A minibinder against the small subunit of nitrite reductase

A glycine, the one residue without a side chain, sat in a loop just past the end of a strand at the site studied here. The target was the nitrite reductase (NAD(P)H) small subunit from Actinomycetes, and its partner was an 89-residue minibinder. Every gain, loss and neutral result below, like every structure, was estimated by computation rather than measured.

Target sequence: MTLTTHTADRVRVCAVSDLEVERGRAALFGTVQIALFLLADGSVHAVSNLDPYSGAHVMSRGIVGTRGDIPTLASPMHKQVFDLRTGSCIDTQGKDSATLRVWRVAVVDGQVELNIEEIR

Starting binder sequence: GVVIQLGDEEFEFTEDEAKENWKEFKKLAKEYYKENPGGMSYADLFMAFLSEKYGVAFMLEDISKKFMREWKKYFKKFMTKEDLEEWDQ

Predicted complex (target, then binder):
Amino acid sequence: MTLTTHTADRVRVCAVSDLEVERGRAALFGTVQIALFLLADGSVHAVSNLDPYSGAHVMSRGIVGTRGDIPTLASPMHKQVFDLRTGSCIDTQGKDSATLRVWRVAVVDGQVELNIEEIR
Amino acid sequence: GVVIQLGDEEFEFTEDEAKENWKEFKKLAKEYYKENPGGMSYADLFMAFLSEKYGVAFMLEDISKKFMREWKKYFKKFMTKEDLEEWDQ
Repeated sequence: MTLTTHTADRVRVCAVSDLEVERGRAALFGTVQIALFLLADGSVHAVSNLDPYSGAHVMSRGIVGTRGDIPTLASPMHKQVFDLRTGSCIDTQGKDSATLRVWRVAVVDGQVELNIEEIR
Repeated sequence: GVVIQLGDEEFEFTEDEAKENWKEFKKLAKEYYKENPGGMSYADLFMAFLSEKYGVAFMLEDISKKFMREWKKYFKKFMTKEDLEEWDQ
């Protein structure tokens, strides 16, 4: 594929087929690190790779789970649990509340796309 | 020019384009590290620079491996000894 610099509202990150169910992968756009998760129901979620509690870029190694109908991501460092859809911290492990940054995902012709201005 | 495959993306540079990209990157990196000591590695920052300039995203783990082998070899002629030391960290 020939790379272009045409202006667009979205950036293509990877093919959905590049992802494994419940195994996070990290991507880079500019200086922003993005953790991508494919869930068993076929949905794709994009969150910051930055753990807001530890300050380390580790969320792609987090553990996917559920609480009721809520898909969750547990930090590999400190075990805080986040709602994958909203970034809200459901289980703070006794610490103050913090929010994991999340981005909306579009899947177009099997490609995972994010909104560039939203990433900023 | 040289064509380098990175994930599903291809980068094609003339030698002049590569030289100009490296020069521009060096200026950006100097400013970045003033505000971000202990920030991104030198190689990762170069990929971030390319990502921003060309509007592409990279899968990070694939970039790190490919970057160390292919792009270092290609850009070595523009790198000082200090650049090479920073790159290898």

In the starting design, a binder loop ran along the target strand, with its F58 and L60 making backbone hydrogen bonds to target L28 and A26, respectively. The binder's second helix lay against the glycine, G30, and its neighbour T31. Binder E9 formed a salt bridge with target R12, as did binder E52 with target R120. Each candidate was made from the best design so far, called the parent, and compared with it. All substitutions were in the binder.

The first candidate changed A to G at position 48, in the second helix, where the alanine rested on target G30 and T31. It far outperformed the start in silico and became the parent. G48 made a backbone hydrogen bond with target G30, while binder S51 and E52 settled against target F29 and binder Y32 reached target T31. Removing the methyl group probably let the two backbones approach more closely.

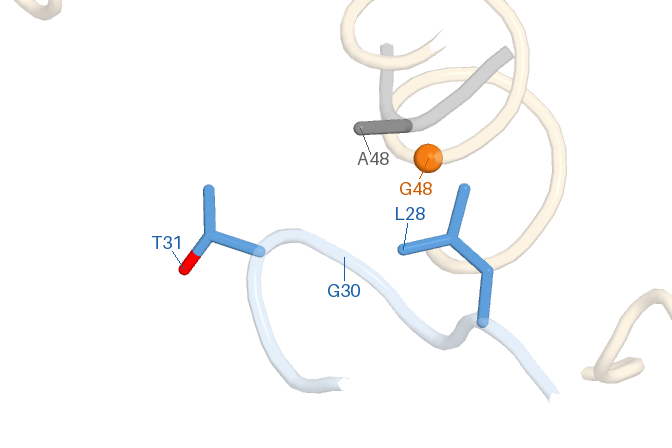
A to G at position 48, with the old residue in gray, the new one in orange and target L28, G30 and T31 in blue. Here and below, any dashes link polar atoms that lie close in one sampled model; only those that persist from model to model count as bonds in the text.

Next came A to P at position 57, a loop residue that touched target V13 and shared a backbone hydrogen bond with target R12. The predicted effect was negative. Proline contacted target V11, R12, V13 and F29, but the hydrogen bond disappeared, and the salt bridge to R12 passed from binder E9 to D8. Proline has no amide hydrogen to donate, and in this parent the added packing may not have repaid the lost bond.

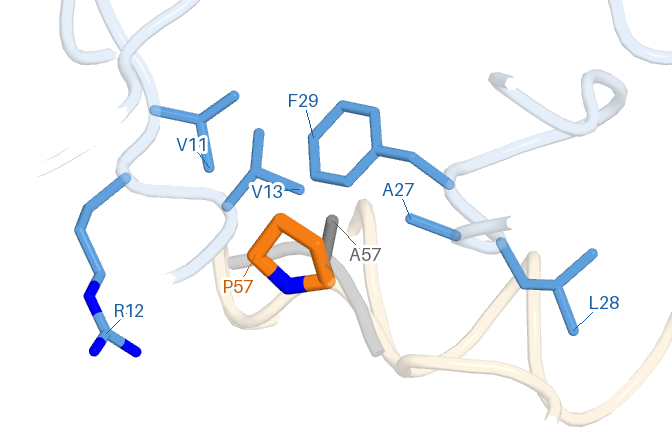
A to P at position 57, with target V11, R12, V13, A27, L28 and F29.

Another candidate combined G to D at position 48 with Y to L at position 54, both in the second helix. The glycine bonded to target G30, and the tyrosine grazed target T4 and H6. By the model, this candidate was far less likely to bind. It could not be placed reliably on the target. A charged side chain at so close an approach was a plausible cause, though neither substitution was tested alone.

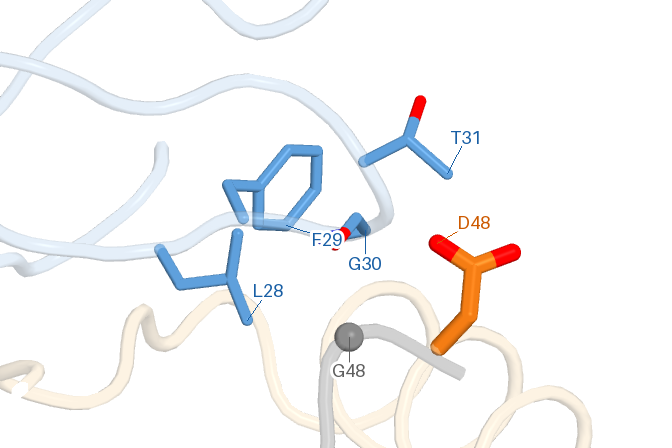
G to D at position 48, with target L28, F29, G30 and T31.

The substitution of F to Y at position 58 added a hydroxyl to the loop residue whose backbone paired with target L28. The candidate underperformed in silico. The backbone bond survived, and both Y58 and binder L60 now leaned on L28, so the contacts did not explain the decline. A polar group may have been unwelcome beside the leucine.

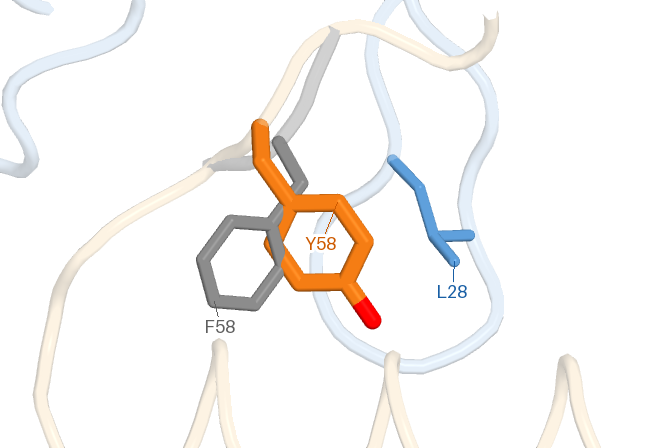
F to Y at position 58, beside target L28.

Farther along the loop, I to V at position 63 shortened a side chain that only brushed target L28. The result was expected to be a weaker binder. Valine kept no lasting contact with the target, although binder L60 gained one with L28. The longer isoleucine may have helped fill the edge of the interface or support the loop.

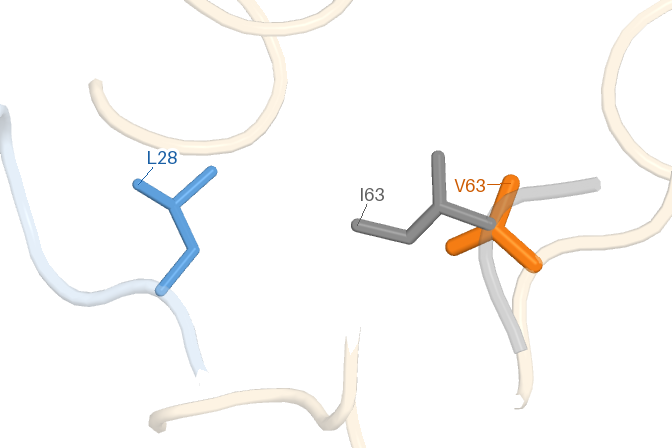
I to V at position 63, with target L28.

F to L at position 11 was then paired with F to H at position 58. The first phenylalanine, in the binder's second strand, lay against target L3, and the second held the backbone bond to target L28. The predicted effect was strongly negative. H58 kept that bond, but L11 lost its hold on the target and binder A57 lost its bond to target R12. New salt bridges, from binder D8 to target R12 and binder D62 to target R25, evidently did not compensate. Either loss of hydrophobic surface could have been responsible.

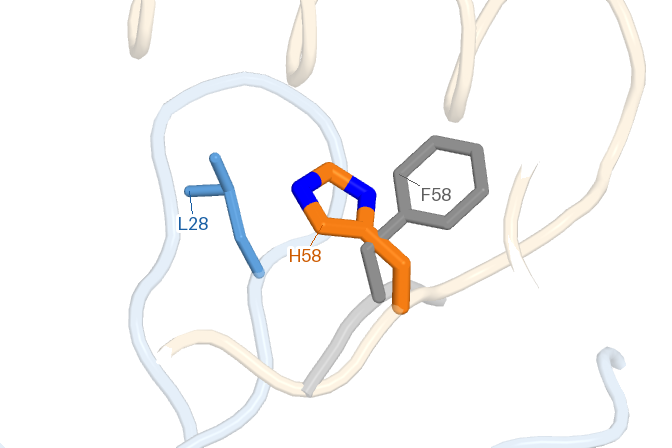
F to H at position 58, beside target L28.

A charge reversal, E to R at position 9, altered the strand residue that formed a salt bridge with target R12. The predicted effect was neutral, and the parent was retained. The bridge gave way to two neighbouring positive charges at no evident cost, which suggested that the pairing contributed little, as is common for salt bridges exposed to water.

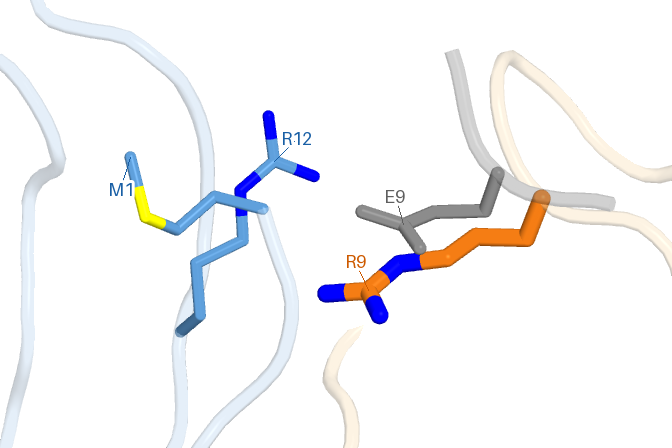
E to R at position 9, with target M1 and R12.

In the second helix, S to W at position 51 replaced a serine that touched target F29 and hydrogen-bonded to the backbone of target G30. This candidate was expected to be a much weaker binder. No dependable arrangement of the complex emerged. The bulky indole probably could not fit where the helix met the target loop.

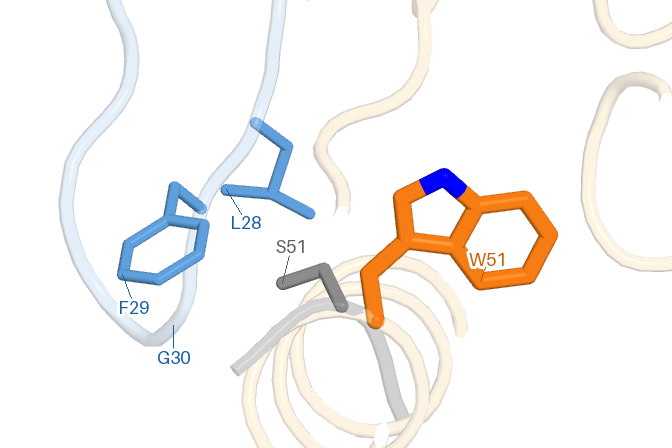
S to W at position 51, with target L28, F29 and G30.

The next candidate carried F to A at position 13 and A to E at position 57. Binder F13, in the second strand, had no persistent target contact, whereas A57 bonded to target R12 and touched target V13. The pair underperformed severely in silico and gave no trustworthy binding geometry. Glutamate may have brought charge against a hydrophobic patch, or losing the phenylalanine may have loosened the binder's fold.

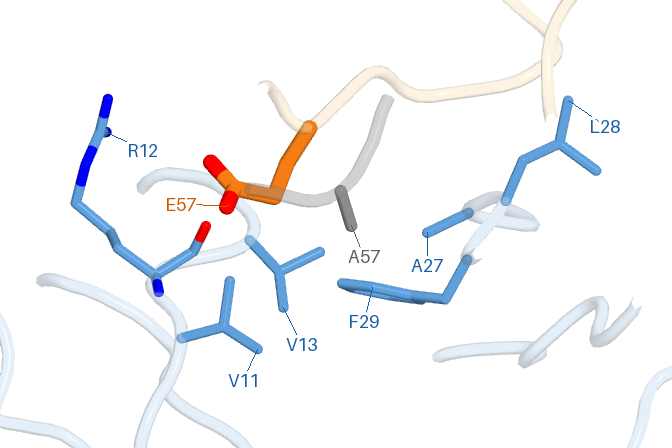
A to E at position 57, with target V11, R12, V13, A27, L28 and F29.

G to A at position 48 was tried together with E to S at position 61. The glycine bonded to target G30, while the loop glutamate lay along target R25 and formed a salt bridge with it. Binding was much less likely, by the model. Alanine again rested on target G30 and T31 without the backbone bond, and binder S51 and E52 lost contact with target F29. S61 held R25 by a hydrogen bond alone. Given the first candidate, the alanine could account for much of the decline, leaving the serine's share unknown.

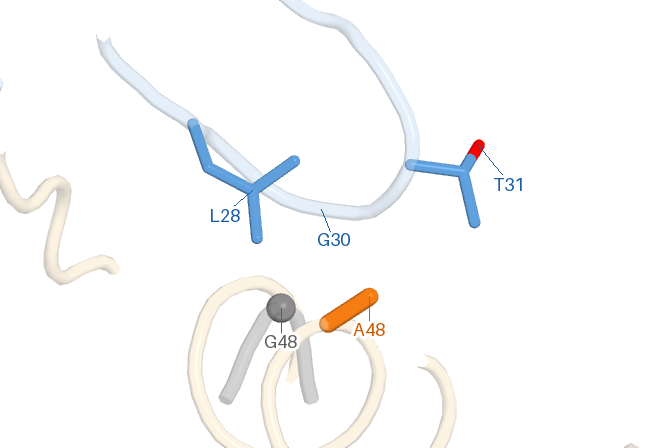
G to A at position 48, with target L28, G30 and T31.

Two leucines entered together, through D to L at position 44 and F to L at position 58. The aspartate, in the second helix, scarcely reached target L28, the residue to which F58 bonded through its backbone. The predicted effect was positive, and this candidate became the parent. L44 packed against L28 and L58 preserved the backbone bond, although binder A57 lost its bond to target R12. Exchanging a carboxylate for a hydrocarbon beside a leucine offered a reasonable explanation, but the two substitutions were not separated.

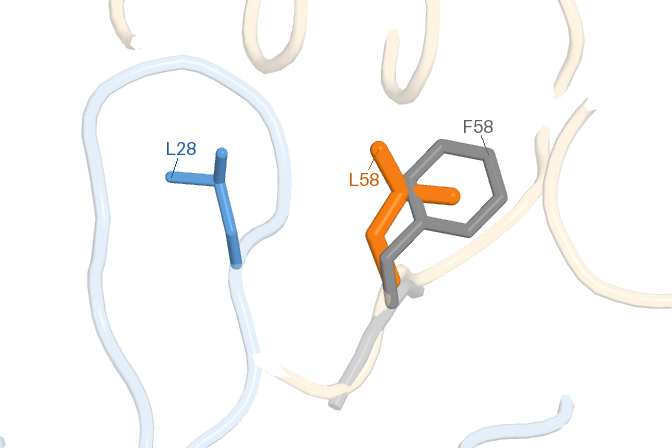
F to L at position 58, beside target L28.

On this parent, G to H at position 48 was combined with Y to V at position 54. The glycine still bonded to target G30, and the tyrosine lightly touched target H6. The candidate underperformed by a wide margin in silico. Histidine lay on G30 and made its own hydrogen bond to that backbone, but binder Y32 and M40 both lost target T31, and M40 also lost target L28. V54 had no stable target contact. The ring at position 48 may have pushed the helix away, though the valine could have contributed.

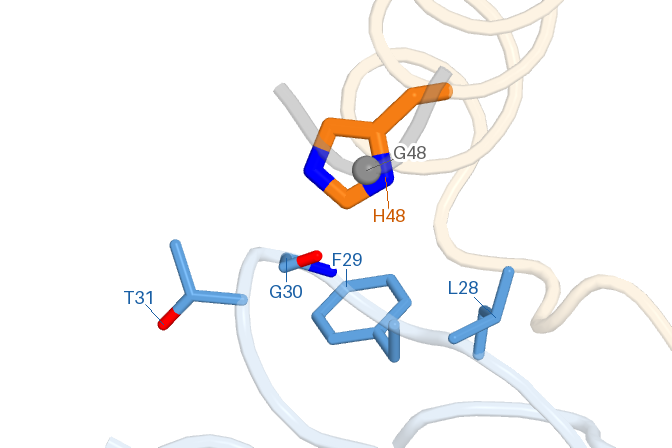
G to H at position 48, with target L28, F29, G30 and T31.

A to P at position 57 appeared again, now with Y to K at position 74. In this parent the alanine touched only target V13, and the tyrosine, in the third helix, had no sustained target contact. The candidate was expected to be a stronger binder, and both substitutions were carried forward. Proline spread across target V11, R12, V13 and F29, binder M40 and L60 reached target Q33, and binder S51 moved its hydrogen bond from the backbone of target G30 to that of L28. With the bond to R12 already absent, proline may have added packing without its earlier cost. K74 stayed off the interface, but an indirect contribution could not be excluded.

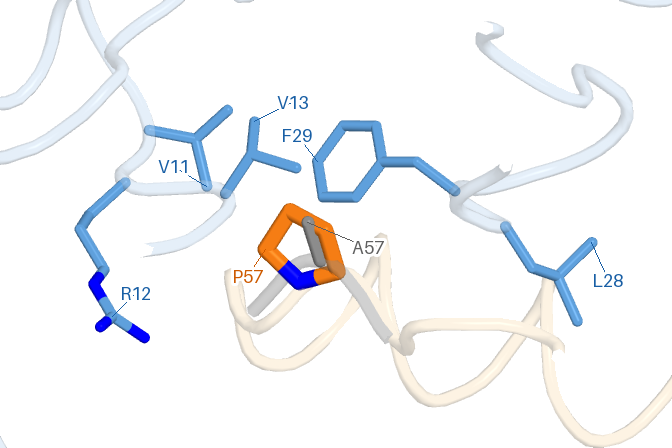
A to P at position 57, with target V11, R12, V13, L28 and F29.

E to V at position 9 removed the charge from a residue that by now merely skimmed target L3. By the model, binding was about as likely as before, and the parent stood. Valine made no regular target contact, in keeping with a position that seemed to matter little to the interface.

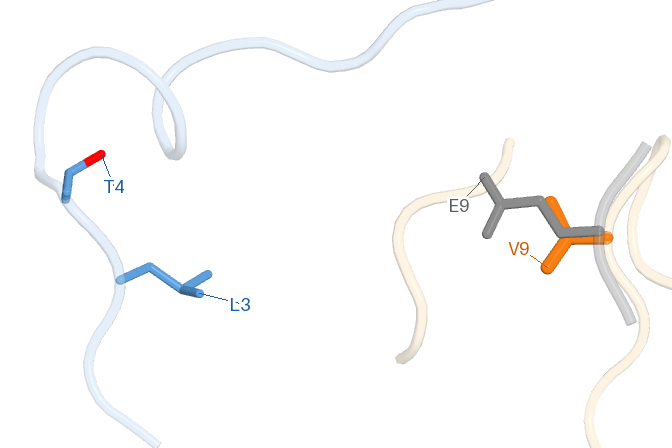
E to V at position 9, with target L3 and T4.

Y to S at position 32 accompanied S to R at position 51. The tyrosine, in the first helix, rested on target T31, and the serine bonded to the backbone of target L28. The predicted effect was large and negative. Arginine bonded to the backbones of target R12 and L28 and touched target F29, while binder Y33 took over the T31 contact that S32 could not make. However, binder M40, E52 and P57 lost their respective contacts with target L28, G30 and V11. Bulk at position 51 may have disturbed the fit, as suspected for tryptophan, though the missing tyrosine could also have mattered.

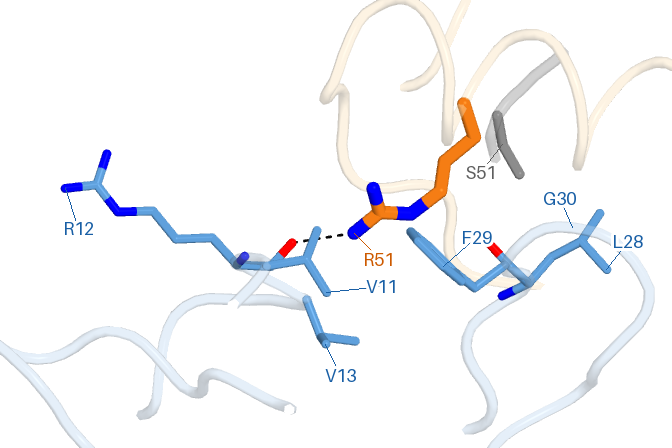
S to R at position 51, with target V11, R12, V13, L28, F29 and G30.

E to Y at position 10 was joined by M to Q at position 47. The glutamate, in the second strand, had no consistent target contact, and the methionine, in the second helix, just reached target L28. The candidate was less likely to bind, by the model. Both new residues engaged the target as little as the old ones, and binder S51 regained its bond to target G30, so the contacts left the result unexplained.

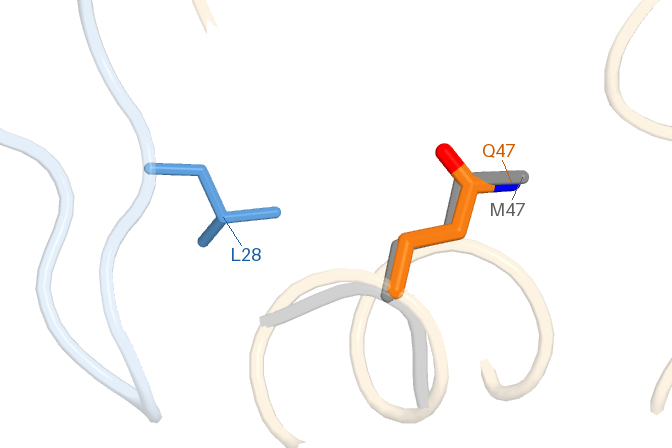
M to Q at position 47, with target L28.

The best design overall carried D to L at position 44, A to G at position 48, A to P at position 57, F to L at position 58 and Y to K at position 74. It far outperformed the start in silico, and its interface was predicted with confidence.

Final binder sequence: GVVIQLGDEEFEFTEDEAKENWKEFKKLAKEYYKENPGGMSYALLFMGFLSEKYGVPLMLEDISKKFMREWKKKFKKFMTKEDLEEWDQ

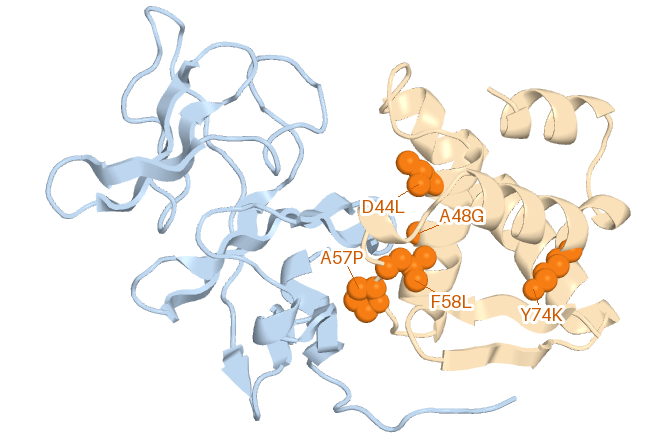
The whole final complex, with the target in pale blue, the binder in pale orange and the side chains that differ from the start as orange spheres.

The predictions favored a binder whose backbone closely followed the target from A26 to G30, with hydrogen bonds from binder positions 60, 58 and 48. Glycine at 48 was the clearest preference, and the small serine at 51 was best left in place. Around these bonds the preferred surface was largely hydrophobic: leucines at 44 and 58 near target L28, Y32, M40 and L45 against target T31, and proline at 57 over target V11, V13 and F29. The leucines were supported only as a pair, and the proline only alongside them and K74. Binder E52 and E61 retained salt bridges to target R120 and R25, though their worth was not isolated, while charge at binder position 9 made little difference.

The predictions disfavored every side chain tried at 48, bulk at 51, polar rings at 58, glutamate at 57 and shortening I63 to valine, although several of these were seen only in paired substitutions. Added contacts alone did not ensure better predicted binding, and a close fit against the target's glycine loop appeared to matter more.